Client: The target is a putative Smad6 from Bilateria.

Target sequence: MSLFFFFFFFSTRDDRETGSREWCKLAYWELATRVGRQFSVEPESVNVFTCLPHGDGLCLTTLAQTAPNPPPDTVRRTRLKIGLGVTLSSEQDGVWVYNRSDNPIFVNSPTLDDPDSRTLLVFRVPSGHCLNIFDRTKPNRRLYCNSNHSPSGPVDPNSVRISFAKGWGPKYSRQEVTSCPCWLEILLKAPCR

Starting nanobody, numbered sequentially along the chain: EVQLVESGGGLVQPGGSLRLSCAASGFTLSRYTNAWYRQAPGKGRELVAGISTSGTIIYADSVKGRFTISRDNAKNTLYLQMNSLRPEDTAVYYCAAFRVVMVYEGDPEVYWGQGTLVTVSS

Folding the sequences together gives this model.
Amino acid sequence: MSLFFFFFFFSTRDDRETGSREWCKLAYWELATRVGRQFSVEPESVNVFTCLPHGDGLCLTTLAQTAPNPPPDTVRRTRLKIGLGVTLSSEQDGVWVYNRSDNPIFVNSPTLDDPDSRTLLVFRVPSGHCLNIFDRTKPNRRLYCNSNHSPSGPVDPNSVRISFAKGWGPKYSRQEVTSCPCWLEILLKAPCR
Amino acid sequence: EVQLVESGGGLVQPGGSLRLSCAASGFTLSRYTNAWYRQAPGKGRELVAGISTSGTIIYADSVKGRFTISRDNAKNTLYLQMNSLRPEDTAVYYCAAFRVVMVYEGDPEVYWGQGTLVTVSS
Repeated sequence: MSLFFFFFFFSTRDDRETGSREWCKLAYWELATRVGRQFSVEPESVNVFTCLPHGDGLCLTTLAQTAPNPPPDTVRRTRLKIGLGVTLSSEQDGVWVYNRSDNPIFVNSPTLDDPDSRTLLVFRVPSGHCLNIFDRTKPNRRLYCNSNHSPSGPVDPNSVRISFAKGWGPKYSRQEVTSCPCWLEILLKAPCR
Repeated sequence: EVQLVESGGGLVQPGGSLRLSCAASGFTLSRYTNAWYRQAPGKGRELVAGISTSGTIIYADSVKGRFTISRDNAKNTLYLQMNSLRPEDTAVYYCAAFRVVMVYEGDPEVYWGQGTLVTVSS
């Protein structure tokens, strides 16, 4: 009943017929390589995991099976640390992450960042913790529709970035998120203007 | 001393309601993310609902529409109104307050209550 009903809502709707209900796209990355296609999210919440006994969402194990080459050892080891992964929830005033994994996750977000700071702001979210990772009520100069990022780069400056198990930033050997073994880019629909 | 104290748990029949309270002392709740978690027998602790410093709210899918989280800043108290209770809501409910910090600022601040038992059975 519930699974068939759930897939019916997902599989029978066409953006052209009902308008877009998508609130984000998810891009999964291993280092600087995007793994698989972007995943469109319409439900108010989505799970991102390697192992989830109940429920559905984006299974990174399944997505990784589309990769043509075996992963580096650091990627393989980090995949094992994702487990139950995270739940992402779109609420009226923002987006939340709930870390269901047994390891920390590391978050950088336009609404948690300081555009005047020379220091990248990366937040550690321990196992079992939740965090409001995007606050739609806060003004942020970086949330313009006009993107200033390089078209050839893997990172949208208006996205939320989540690294599993491994941190990055000024005090880490990993200075850029593209040095993280397993990380998620959340491409939110930005309000233009 | 810093303390979170839950109250309001008890035995209730399916379809019933309970209101949990979590009184904080020694710190200001609204400066932290506040949340209710629950732990059913034999299961891990799971998030039920959260409220951010700016008042943004999240609910677990399993309770959305039935539970309401709120915070009274004047009383420094967090609440969980639980309606339409089901046997699967049976658990020990924990109040938590925490602040996630930047990676180079040390460990996050985390406070937990002792828990209050909610039993939903006929």

Consultant: Every structure, gain, loss and tie described here is computed rather than measured.

Client: Rank the binder edits S52M and I58W against the start: which design binds more strongly?

Consultant: The start is predicted to be far stronger. Binder S52 and I58 both rest on target W96, and I58 also meets target S89. The variant has no reliable pose; crowding is plausible, but neither edit can be blamed alone.

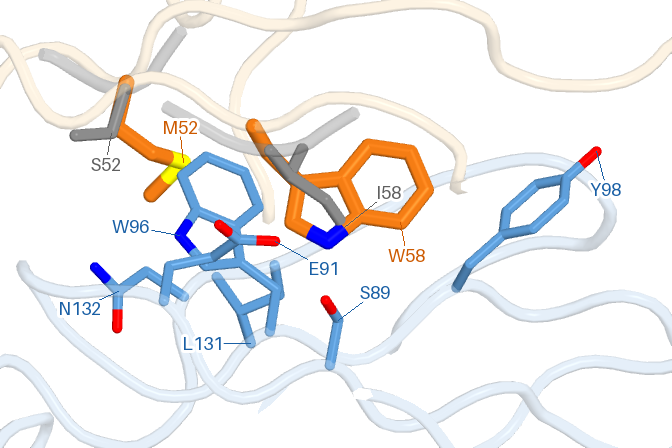
S52M and I58W near target S89 and W96, with old side chains gray, new ones orange and target residues blue. Throughout, dashed lines are the polar contacts of just the one model drawn; a bond that most other predictions lack is treated as absent in the text.

Client: Assess whether V100R with V103D damages binding.

Consultant: It does; predicted binding suffers badly. Binder V100 lies against target F123, V125 and L131, and binder V103 against target F106, V122 and Y172. The variant cannot be placed confidently, perhaps because these greasy patches offer charges little in return for lost water.

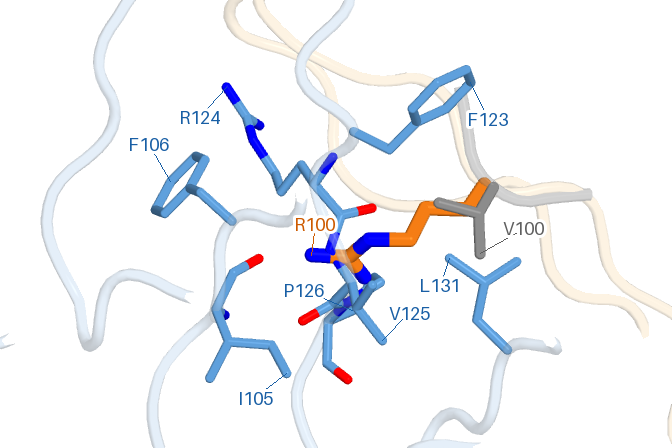
V100R, overlaid on the earlier pose, near target F123, V125 and L131.

Client: Which direction does binding move with F98D and V110F?

Consultant: Sharply downward, in the prediction. Binder F98 touches target H129 and C130, and binder V110 shares that histidine. With no dependable pose, the effects of new charge and new bulk remain unresolved.

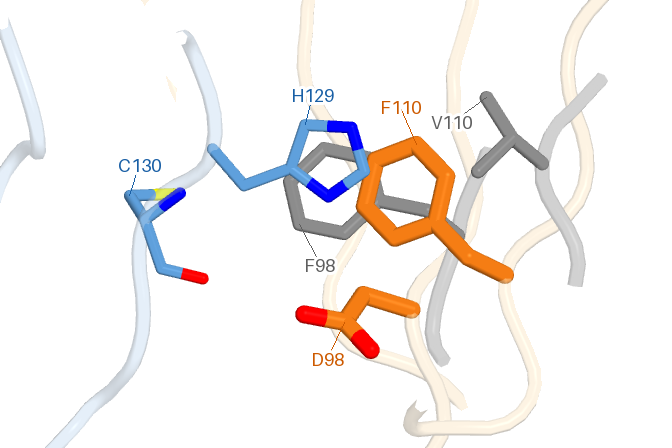
F98D and V110F beside target H129 and C130.

Client: Does F98L alone reduce binding?

Consultant: Yes, it greatly reduces predicted binding. Leucine stays hydrophobic but lacks the ring that meets target H129 and C130. This particular design may rely on that packing, though the variant's placement is too uncertain to tell.

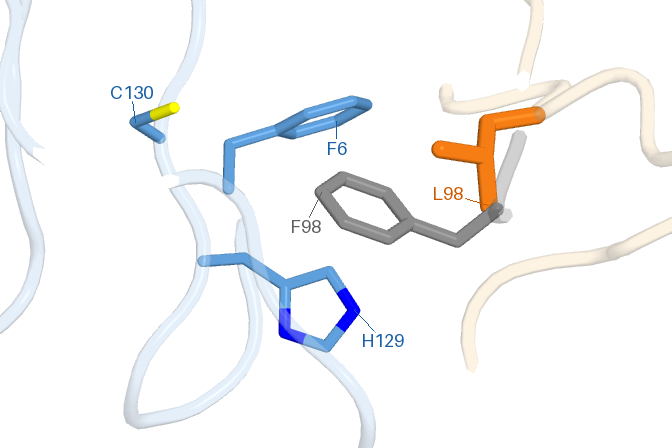
F98L beside target H129 and C130.

Client: How does T56S rank against the start?

Consultant: The variant is predicted to be stronger and becomes the running best. Binder T56 leans on target D93 and W96; serine keeps the W96 contact and hydrogen-bonds to target W96 and N132. Dropping the methyl probably lets the hydroxyl settle more favorably.

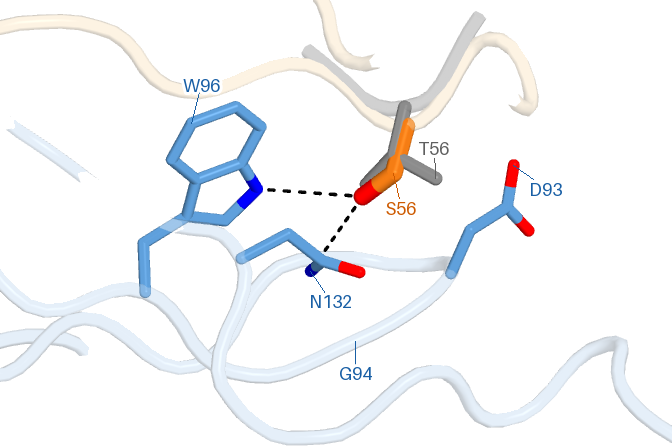
T56S among target D93, W96 and N132.

Client: Is S56H damaging?

Consultant: It is; modelled binding suffers. Histidine reaches target D93, N132 and D135, hydrogen-bonding to the last, but gives up serine's bonds to target W96 and N132. The rigid ring may fit this spot less comfortably.

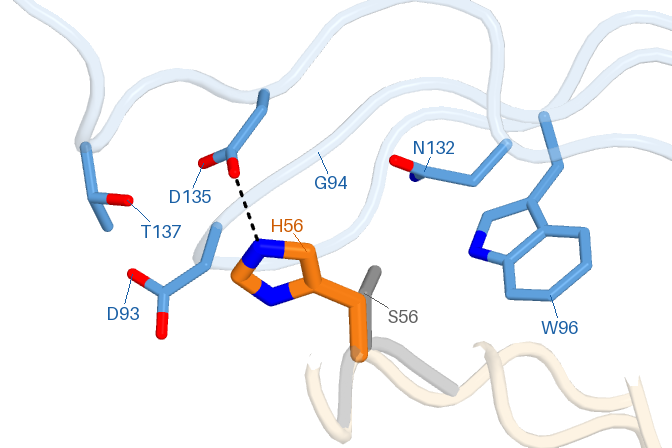
S56H among target D93, W96, N132 and D135.

Client: Which way does binding go with T33M?

Consultant: Steeply downward, as computed. Binder T33, in CDR1, touches target W96, and methionine extends to target C130 and L131 too. Meanwhile binder V103 loses contact with target R124, suggesting that the longer side chain disturbs the fit elsewhere.

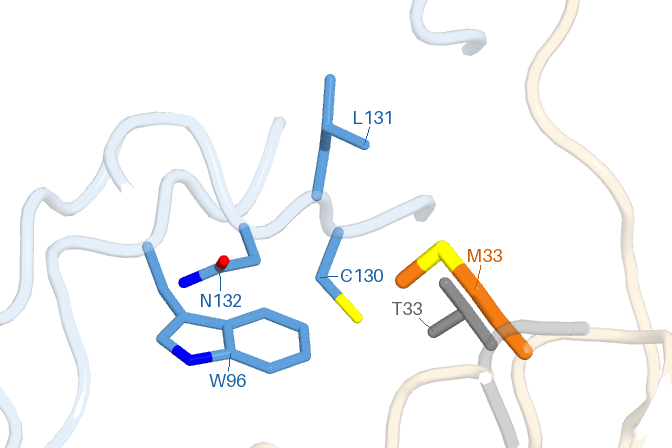
T33M near target W96, C130 and L131.

Client: Do I58W and V110I reduce binding?

Consultant: No, predicted binding holds, though neither edit is kept. Tryptophan adds a hydrogen bond to target S89 and packing against target E91 and Y98. Losses may offset this: binder I110 only grazes target H129, and binder T33 and S56 stop packing against target W96.

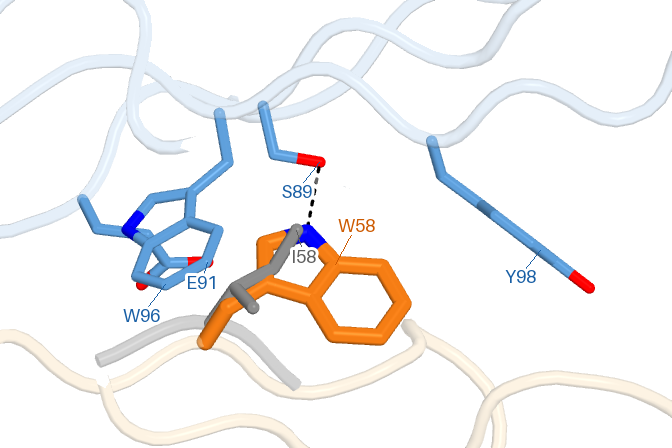
I58W against target S89, E91, W96 and Y98.

Client: Which binds more strongly, I58W with F98L or the running best?

Consultant: The running best, by prediction. Binder W58 again hydrogen-bonds to target S89, but binder S56 loses its packing against target W96. At binder 98, leucine retains target H129 and lets go of C130. Either loss could contribute.

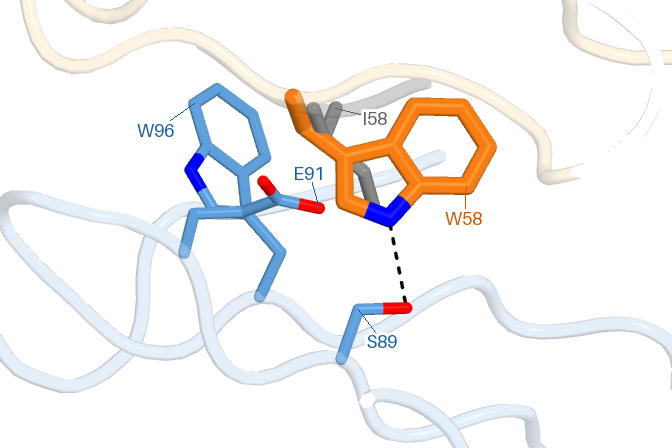
I58W against target S89, E91 and W96.

Client: Assess whether S54T harms binding.

Consultant: It doesn't; computed binding is stable, and serine stays. Threonine gives up the hydrogen bond to target D135, while binder S56 loses its bond to target N132 and binder Y104 leaves target P170. These contacts seem dispensable here.

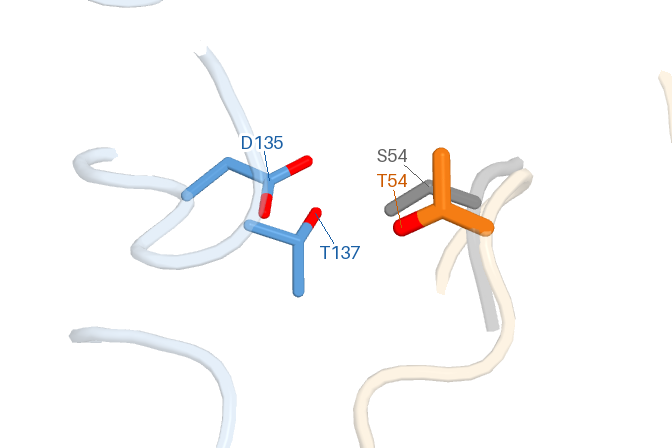
S54T near target D135 and T137.

Client: Where does M102P move binding?

Consultant: Upward in the prediction, so it joins T56S in the running best. Both side chains sit against target L121 and F123, and binder V101 actually loses a backbone hydrogen bond to target R124. The contacts don't explain the gain; proline may stiffen CDR3 in a useful shape.

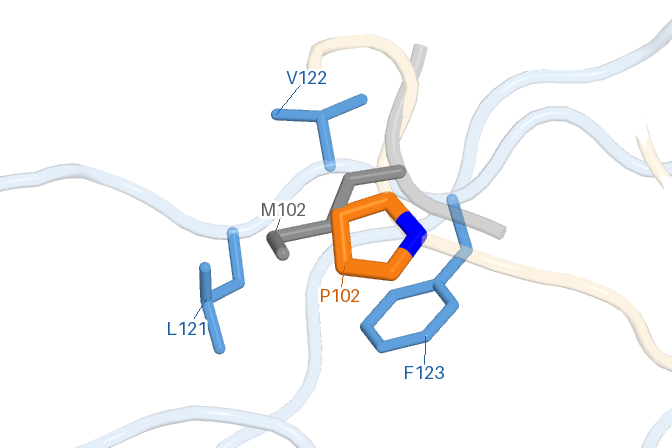
M102P against target L121 and F123.

Client: Does S56Q with I57V weaken binding?

Consultant: No, it is expected to hold, and the running best is unchanged. Glutamine trades target W96 for contact with target D93 and hydrogen-bonds to N132 and D135, which may compensate. Binder T33 also loses target W96, while binder 57 hardly meets the target in either form.

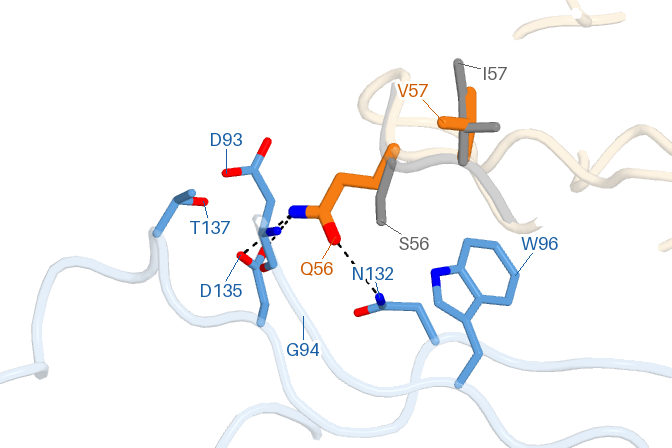
S56Q and I57V near target D93, W96, N132 and D135.

Client: Rank Y59N with F98L against the running best.

Consultant: The variant is predicted to bind more strongly, and both edits carry forward. Binder 59 only brushes target E91 before and after, while binder L98 keeps target H129 and exchanges C130 for P126. In the binder framework, Y37 gains packing against target Y98 and a hydrogen bond to the backbone of target C130, and binder R45 gains a backbone hydrogen bond to target Y98. Binder S56 loses target W96, and binder V100 loses target V125.

Since F98L alone is harmful in the starting design, its effect probably depends on the surrounding sequence. A shifted seating may explain this gain, but neither edit earns separate credit.

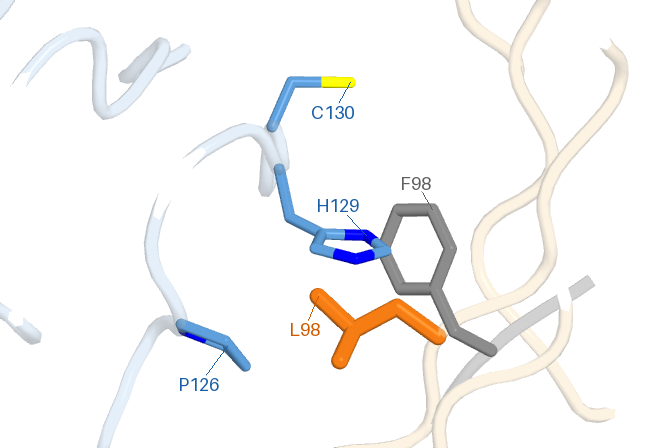
F98L among target P126, H129 and C130.

Client: Do V101L and V110E damage binding?

Consultant: They don't; modelled binding is steady, and neither is adopted. Binder 101 remains marginal to the interface. Glutamate adds a hydrogen bond to target H129, and binder S56 regains one to target W96. Possibly cancelling this, binder Y37 and R45 lose target Y98, and binder L98 loses target P126.

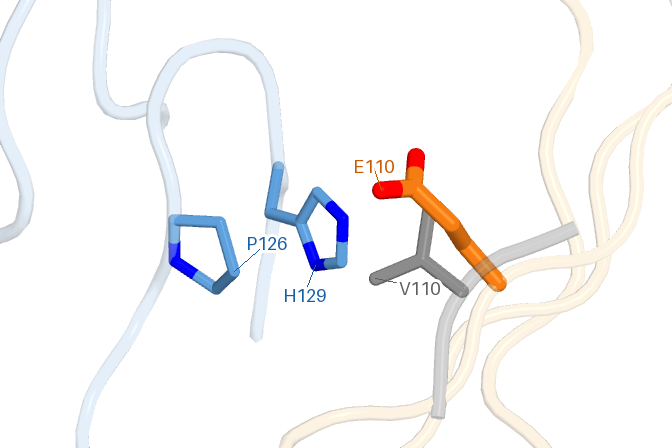
V110E near target P126 and H129.

Client: Which direction does binding take with S54D?

Consultant: Neither; the prediction stays flat, and serine remains. Binder S54 now scarcely reaches target D135. Aspartate puts a like charge near it, but binder Y104 gains a backbone hydrogen bond to target K171. Any repulsion seems small or offset.

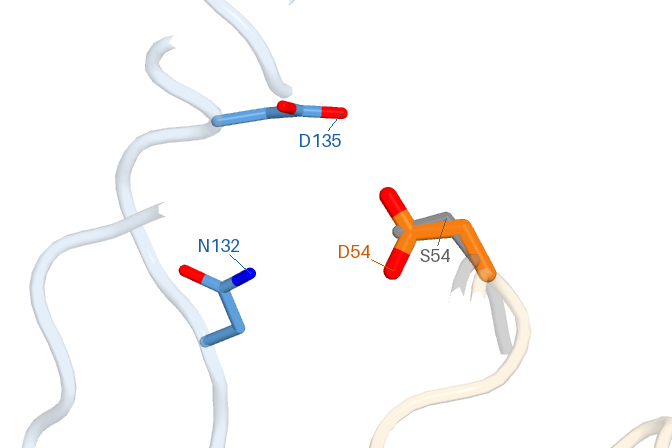
S54D near target N132 and D135.

Client: Does G50E with I58L reduce binding?

Consultant: Yes, predicted binding falls a long way. Binder G50 barely reaches target W96, whereas glutamate presses against target W96 and C130. Leucine keeps target E91 and W96 but drops S89. Binder S56 gains packing, yet binder T33 loses target W96 and binder R45 loses target Y98. A buried charge is a plausible cause, though the edits aren't separated.

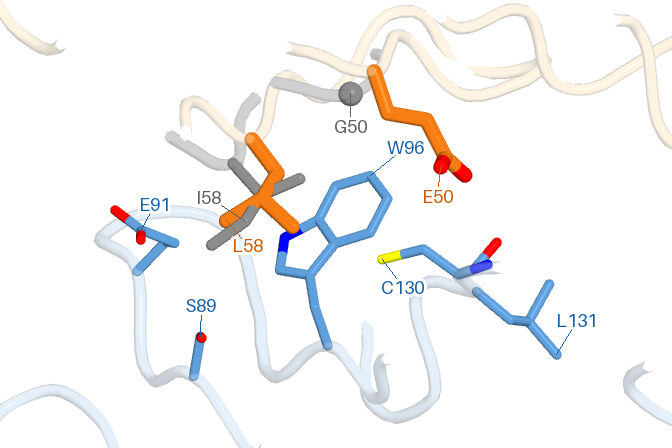
G50E and I58L near target S89, E91, W96 and C130.

Client: Which design is best overall?

Consultant: The one carrying T56S, Y59N, F98L and M102P. It is predicted to bind far better than the start, with a confidently modelled interface.

Final sequence: EVQLVESGGGLVQPGGSLRLSCAASGFTLSRYTNAWYRQAPGKGRELVAGISTSGSIINADSVKGRFTISRDNAKNTLYLQMNSLRPEDTAVYYCAALRVVPVYEGDPEVYWGQGTLVTVSS

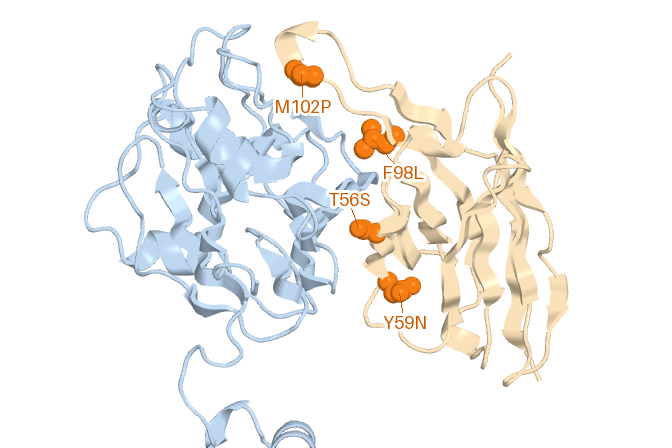
The final complex, with the target pale blue, the binder pale orange and side chains that differ from the start as orange spheres.

Client: What does this target want from a binder?

Consultant: The predictions favor a hydrophobic CDR3 stretch along target L121 to R124: valines at binder 100 and 103, proline at 102, and a backbone bond from binder V103 to target V122. Binder L98, V110 and W112 gather around target H129, though leucine at 98 is favored only in the company of the other final edits.

Around target W96, they favor compact residues at binder 33, 50 and 52, with a hydrophobic side chain at 58. Binder 56 does better with serine than with threonine or histidine, and glutamine appears tolerated. The framework contributes too: binder Y37, R45 and L47 engage target Y98, and binder K64 pairs with target E44 and E91.

The predictions disfavor methionine at binder 33. They also argue against charges at binder 50, 98, 100 and 103 and extra bulk at 52, although those warnings come only from paired edits. Extra contacts at one position often come with losses elsewhere, so judge each edit across the whole interface.